# Mutating a minibinder against a manganese transport regulator

The target is the manganese transport regulator from Anaerobranca.

Target sequence: MEKNNFHTVRGYEVLLKNKNLLTSSMEDYLEMIYRIQKEKGLVRVKTLAEKLNVRDSSVTKMVQKLGSINLINYEKYGIVKLTEEGEQIGEYLLKRHIIVEEFLKVITNDEIKLMDVEMIEHNLDPKLLEHLNQLILFFENNPDVKERFSEFKRKNK

Starting binder: MKLSELKKLLEKAETKEEGLEIYKKGLEELKEEYKKSLTAKEAFDKVLEYMDAFYDFMEKQGEKYGDEAFEELKKEYNKLSKEFVKFLRQ

Predicted complex (target, then binder):
């Protein structure tokens, strides 16, 4: 299986260029825009507002902010489109979310909430994220070790 | 210029020209503050607040003078905001 490591590395590089210019809220928006784009091809303000559980007016203000740093284009009829850089960052952020989610599922035996993922993901650098992913892969390849970890947790309640 | 001062000036502004002058002045003062003491992140966080305040002004102008007034302001708003961000990236 071939992962698109060039997109991951490129997303990280673009994120570094914008590190001082991206708030956690802006990251959440970029991640969600990328998710909707992958699923439906077209990103509308109303859909984005529904998925993020915010008002349309909040979305339009954030879209202007993301536009100011050239990560999105706001087109006619409430359509939002990622720029090339926006896509690279969005893809990285989605991968980050998935890795953090899988890590938390492993350590909590699937007793996680979305808020737990969001609380952690915005504070992880890519190097630490890589280590988390390696740990996930280790448990996937060693299910006996994963079970022993689950038993250890149960005994230490 | 503090965000509270910018908001007060924008609340009193009656024309699009007055509002744009206030926004331009706010951004220029923020550039000078950045050169002297702010990090890029601090300056960016502040411009995001200025952008929200000016967006509210644009909405009021659109309510009073119609959609064309809003769209004219939006063009200048986007131009000025992008220029400021480009400055921060240098």
């Amino acid at each position: 299986m071939e992962k698109n490591n060039f997109h991951t590395v490129r997303g990280y590089e673009v994120l570094l260029k914008n590190k001082n210019l991206l708030t956690s809220s802006m990251e959440d928006y970029l991640e969600m825009i990328y998710r909707i784009q992958k699923e439906k091809g077209l990103v509308r303000v109303k859909t984005l507002a529904e998925k993020l559980n915010v008002r349309d007016s909040s979305v339009t203000k954030m879209v202007q902010k993301l536009g100011s740093i050239n990560l999105i284009n706001y087109e006619k009829y409430g359509i939002v489109k990622l720029t090339e850089e926006g896509e690279q960052i969005g893809e990285y952020l989605l991968k980050r979310h998935i890795i953090v989610e899988e890590f938390l599922k492993v350590i909590t035996n699937d007793e996680i909430k979305l808020m737990d993922v969001e609380m952690i993901e915005h504070n992880l650098d890519p190097k630490l994220l890589e280590h988390l992913n390696q740990l996930i892969l280790f448990f996937e390849n060693n299910p006996d070790v994963k079970e022993r970890f689950s038993e250890f947790k149960r005994k230490n309640k | 210029m503090k965000l509270s001062e910018l908001k007060k000036l924008l609340e009193k502004a009656e024309t699009k020209e007055e509002g744009l002058e206030i926004y331009k002045k706010g951004l220029e003062e923020l550039k000078e503050e950045y050169k002297k003491s702010l990090t890029a992140k601090e300056a960016f966080d502040k411009v995001l607040e200025y952008m929200d305040a000016f967006y509210d002004f644009m909405e009021k102008q659109g309510e009073k003078y119609g959609d064309e007034a809003f769209e004219e302001l939006k063009k200048e708003y986007n131009k000025l905001s992008k220029e400021f961000v480009k400055f921060l990236r240098q």

None of these binders has been made or tested, so all structures and binding effects are predictions.

## The helices facing target Lys61 to Ser68

The first mutant changes binder Leu48 to Arg and Lys74 to Gly. Leu48, on helix 3, rests against target Lys65, while Lys74, on helix 4, grazes target Gln64 and Tyr74. The pair is expected to lower affinity, so the starting design remains the parent, the best design so far on which each mutant is built. The mutant cannot be placed reliably on the target. Arginine may repel Lys65 and glycine may loosen the helix, but the two effects cannot be separated.

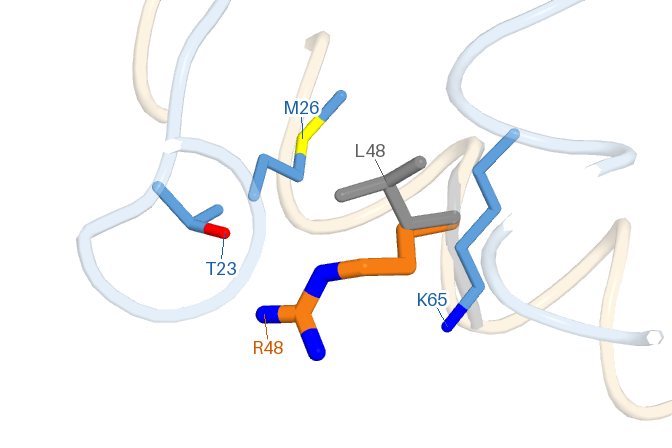
Leu48 to Arg, overlaid on the parent's pose near target Thr23, Met26 and Lys65, with the old side chain gray, the new one orange and target residues blue. The close-ups each come from a single predicted structure, whose polar contacts are dashed; the text counts only contacts that most of the models share.

Next comes Tyr55 to Trp, replacing a helix 3 ring that lies against target Lys61 and Gln64. Where this mutation is made, predicted affinity slips. No dependable binding arrangement emerges, perhaps because the larger indole does not fit the tyrosine's space.

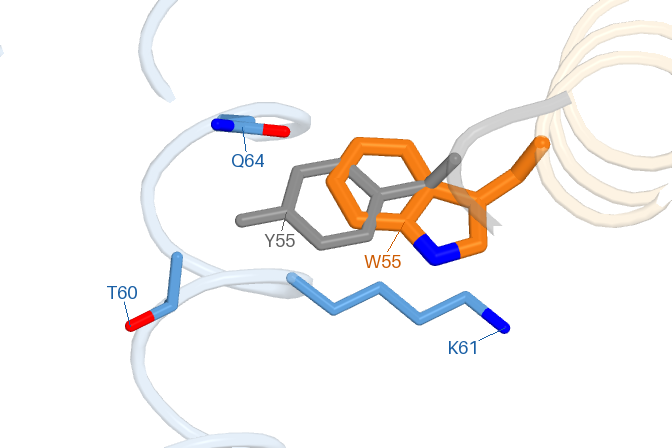
Tyr55 to Trp, beside target Thr60, Lys61 and Gln64.

On helix 4, Phe70 to Tyr is paired with Tyr77 to Phe. Phe70 has no lasting target contact, whereas Tyr77 touches target Gln64. Following these mutations, the binder is predicted to bind more weakly. One ring gains a hydroxyl and the other loses one, but with the pose uncertain, contacts cannot tell us which matters.

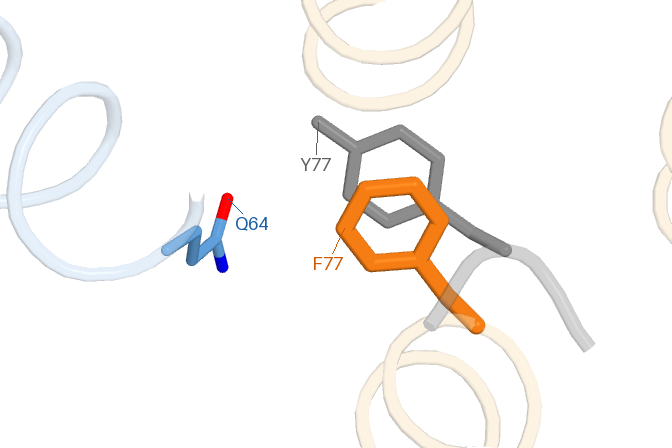
Tyr77 to Phe, beside target Gln64.

Asp52 to Glu lengthens a helix 3 side chain that forms a salt bridge with target Lys65. With this mutation, the model suggests, the binder may well bind less avidly. Its placement becomes doubtful. Since the charge is unchanged, the extra reach or flexibility may be responsible.

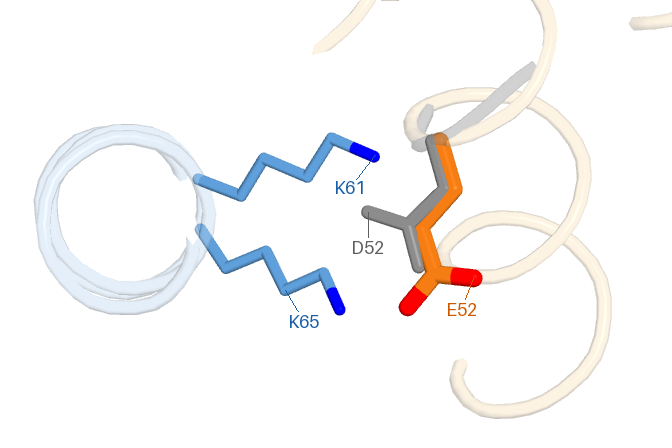
Asp52 to Glu, overlaid on the parent's pose near target Lys61 and Lys65.

Lys82 to Ser shortens a helix 4 residue that leans on target Ser68. For this mutant, computed binding is lower. No clear pose is found. Lysine's long hydrocarbon stem can provide packing, which serine is probably too short to replace.

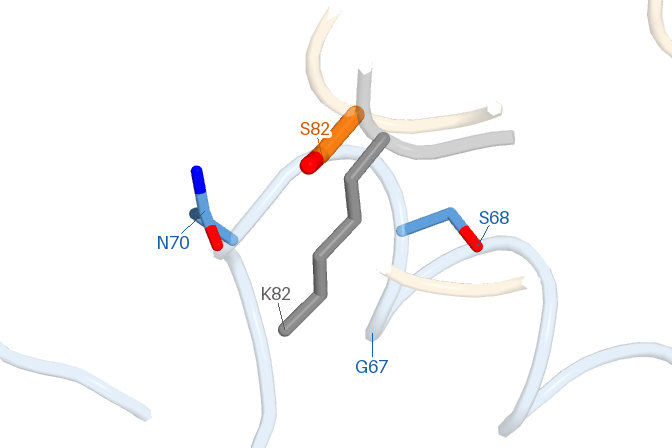
Lys82 to Ser, near target Gly67, Ser68 and Asn70.

Asp52 to Gln removes the charge that pairs with target Lys65, and the accompanying Asn78 to Ser trims a helix 4 residue that brushes target Gln64. Together they are predicted to hinder binding, and the new contacts are unresolved. Both replacements tried at position 52 are longer than aspartate, which could suggest a size preference in this parent, although Ser78 may contribute here.

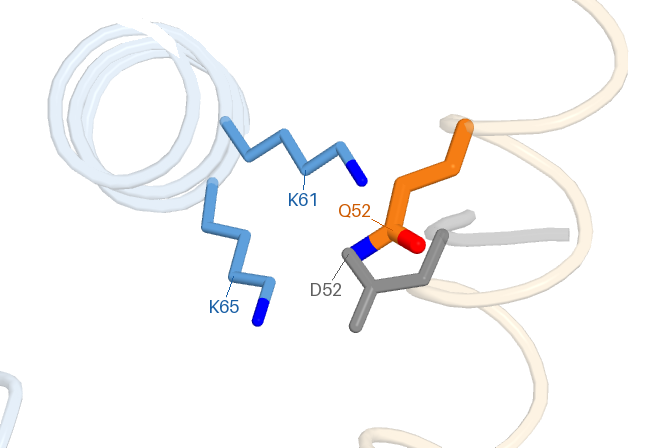
Asp52 to Gln, near target Lys61 and Lys65.

Asp56 to Tyr replaces the helix 3 salt-bridge partner of target Lys61. This mutation is expected to lower affinity. The binder has no trustworthy placement, plausibly because a bulky neutral ring now stands where a small acid matched the lysine's charge.

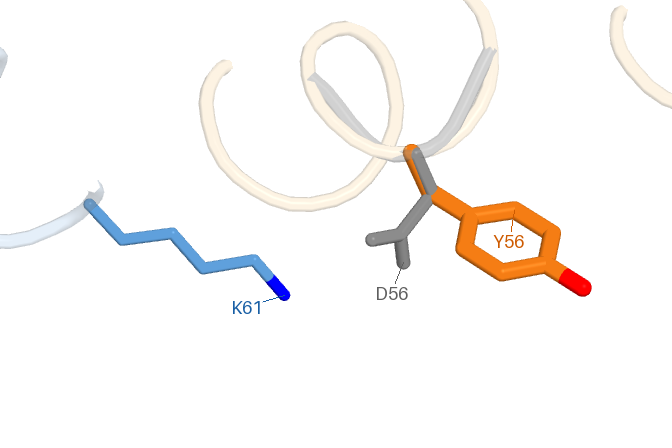
Asp56 to Tyr, overlaid on the parent's pose near target Lys61.

Met51 to Phe arrives with Leu88 to Ala. Met51, on helix 3, nestles against target Lys65 and Ser68, and Leu88, late in helix 4, just reaches target Leu21. Where both mutations are made, modelled affinity drops. The pose is uncertain. A rigid ring may fit less well than flexible methionine, or alanine may remove useful packing.

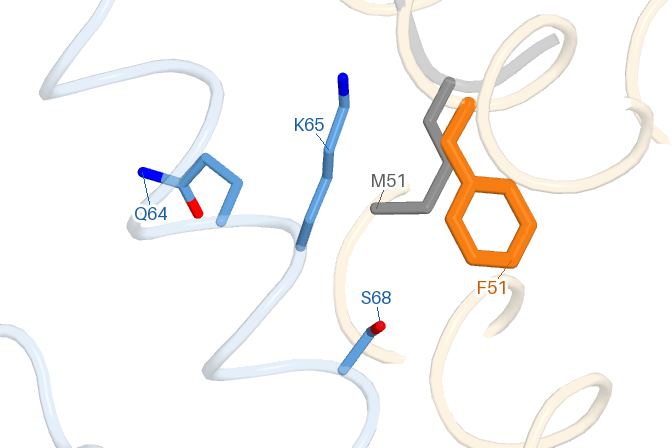
Met51 to Phe, overlaid on the parent's pose near target Gln64, Lys65 and Ser68.

Lys74 to Met, made alone, alters the helix 4 residue that skims target Gln64 and Tyr74. Following this mutation, the binder is predicted to bind far more strongly, and the mutant becomes the parent. Met74 settles against Gln64, while binder Lys41 loses contact with target Asn20. Methionine offers much of lysine's length without a charge, so it is probably easier to bury here.

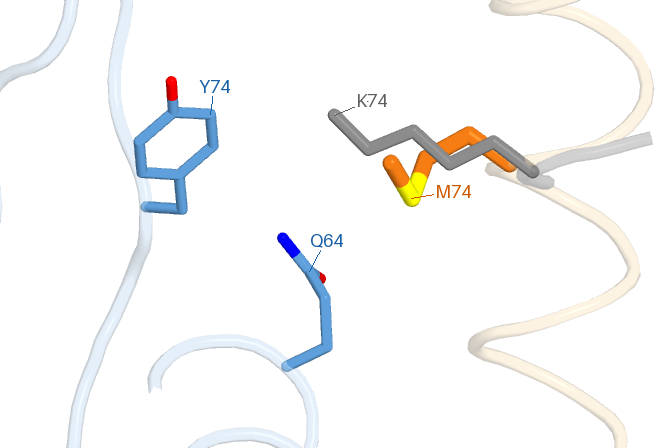
Lys74 to Met, beside target Gln64 and Tyr74.

Ser81 to Leu enlarges a helix 4 residue with no consistent target contact. With it, the binder is expected to bind far less avidly than the Met74 parent, so serine stays. There is no reliable pose to explain the loss, but leucine may crowd a spot where the two proteins approach closely.

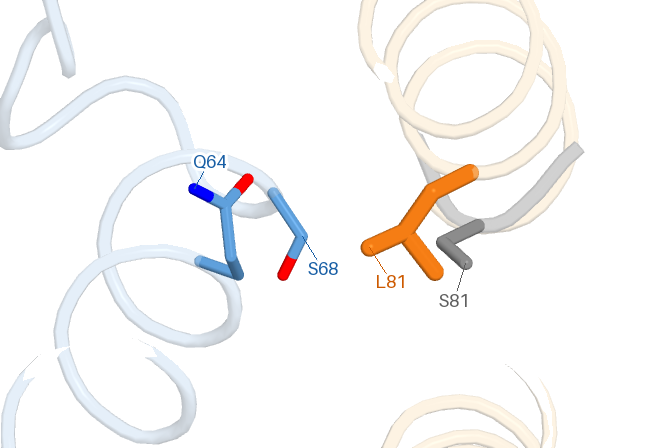
Ser81 to Leu, near target Gln64 and Ser68.

## The patch around target Leu21

Phe44 to Met replaces a helix 3 ring that contacts target Leu21, Met26 and Ile69. For this mutant, predicted binding is lower, and the parent is kept. Of those partners, Met44 retains only Leu21. The broad ring seems to span this hydrophobic patch in a way that a slender chain cannot.

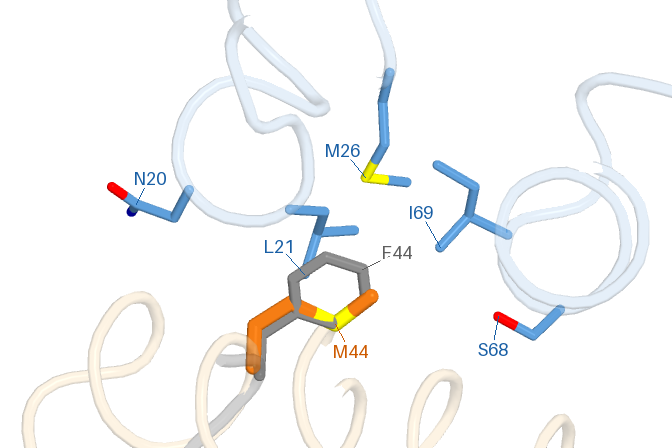
Phe44 to Met, among target Asn20, Leu21, Met26, Ser68 and Ile69.

Asn78 to Leu and Arg89 to Leu both fall on helix 4. Asn78 lightly touches target Gln64, and Arg89 hydrogen-bonds to target Asn18. The pair helps predicted binding, and both mutations join Met74 in the parent. Leu78 lies against target Gln64, Gly67 and Ser68, while Leu89 meets target Tyr12, Leu15, Leu16, Lys19 and Leu21. Burying more nonpolar surface is the likely benefit, though neither leucine can be credited alone.

Helix 3 adjusts too. Binder Lys41 regains target Asn20, and binder Leu48 reaches target Met26. Binder Tyr55 picks up target Ser57 but loses a hydrogen bond to Thr60 and its contact with Gln64. The salt bridge from binder Asp56 to target Lys61 also disappears.

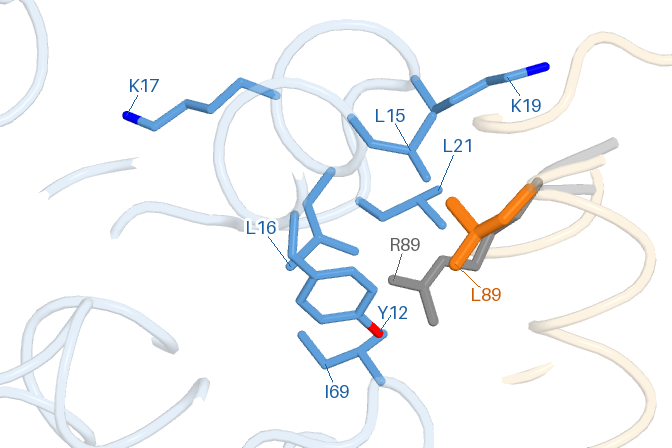
Arg89 to Leu, among target Tyr12, Leu15, Leu16, Lys19 and Leu21.

## Helix 4 beside target Gln64, Tyr74 and Tyr77

Binder Tyr77 to Ser removes a ring that rests on target Gln64. This mutation is expected to raise affinity, and it is carried forward. Ser77 itself makes no persistent contact, but binder Glu71 now touches and hydrogen-bonds to target Tyr74. Meanwhile, binder Leu48 leaves target Met26, binder Lys82 leaves target Gly67, and binder Asp52 loses its salt bridge to target Lys65. Removing the ring, which the earlier phenylalanine retained, may let helix 4 settle differently.

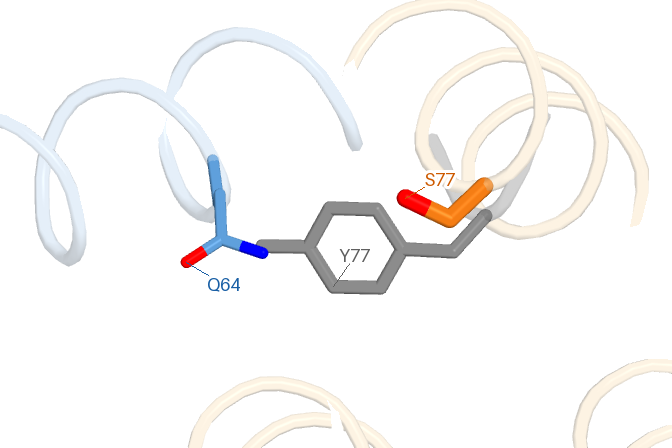
Binder Tyr77 to Ser, beside target Gln64.

Glu68 to Lys reverses the charge of a binder residue that hydrogen-bonds to target Tyr77. Where this mutation is made, predicted affinity is roughly preserved, and the parent keeps Glu68. Lys68 only brushes the tyrosine, while a backbone hydrogen bond appears between binder Met51 and target Gln64. The original bond may contribute little, or the new one may compensate.

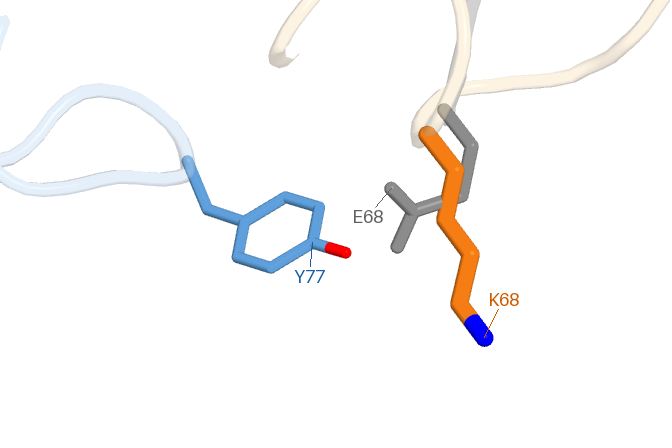
Glu68 to Lys, beside target Tyr77.

Glu71 to Arg is combined with Leu89 to Arg. Binder Glu71 lies against target Tyr74 and Tyr77, hydrogen-bonding to the former and to the backbone of the latter. Binder Leu89 sits among target Tyr12, Leu15, Leu16 and Leu21. Following these mutations, the binder is predicted to bind more weakly, so neither is kept.

Arg71 finds no steady partner, and Arg89 only grazes target Leu21, Ile69 and Asn70. Binder Ala40 and Leu78 lose contact with target Lys19 and Gln64, respectively. Binder Asp52 recovers its salt bridge and binder Lys82 touches target Ser68, apparently without making up the difference. Either arginine could be responsible, one by breaking hydrogen bonds and the other by bringing charge to a nonpolar patch.

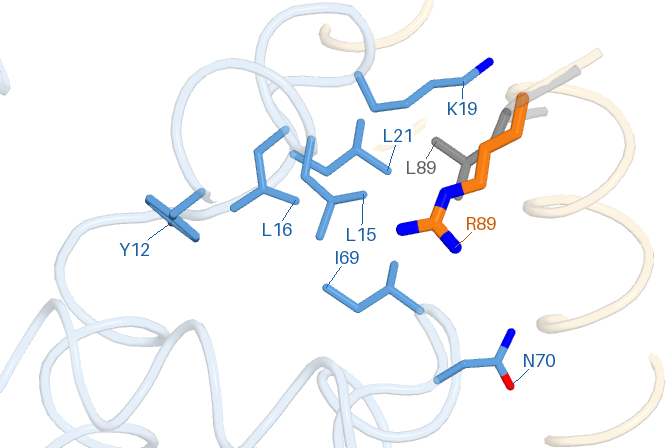
Leu89 to Arg, near target Tyr12, Leu15, Leu16, Leu21, Ile69 and Asn70.

## The whole interface

The best design carries Lys74 to Met, Tyr77 to Ser, Asn78 to Leu and Arg89 to Leu, and is predicted to bind far better than the starting binder.

Final binder: MKLSELKKLLEKAETKEEGLEIYKKGLEELKEEYKKSLTAKEAFDKVLEYMDAFYDFMEKQGEKYGDEAFEELMKESLKLSKEFVKFLLQ

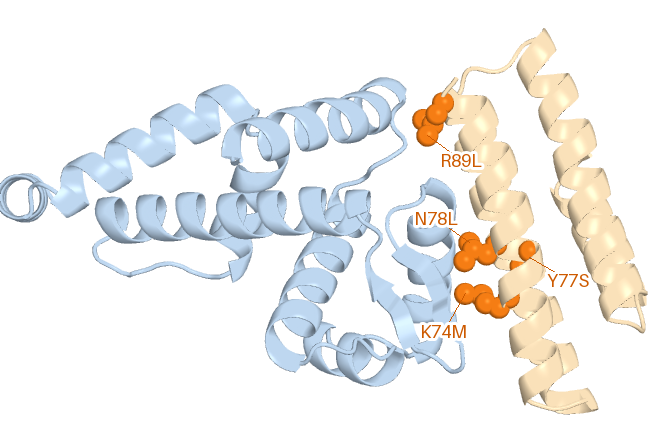
The final complex, with the target pale blue, the binder pale orange and the side chains that differ from the start shown as orange spheres.

The predictions favor nonpolar binder side chains in two regions. In one, aromatic Phe44 spans target Leu21, Met26 and Ile69, Val85 meets target Ser68 and Ile69, and Leu89 covers the patch around target Leu15. In the other, Met74 and Leu78 lie against target Gln64 and Tyr74. The evidence is most direct for Phe44 and Met74, whose positions were each mutated alone.

Around these regions, the predictions favor serine at binder positions 77 and 81, a hydrogen-bonding glutamate at 71, and keeping Leu48, Met51 and Tyr55 along the target helix. Position 68 tolerates either glutamate or lysine. They disfavor extra bulk at 55 or 81 and serine at 82, and, less certainly because the mutations came in pairs, arginine at 48, 71 or 89. Replacing Asp52 or Asp56 costs predicted affinity in the starting binder, yet neither salt bridge survives in the final design, so these charge pairs appear worth giving up when the fit improves elsewhere.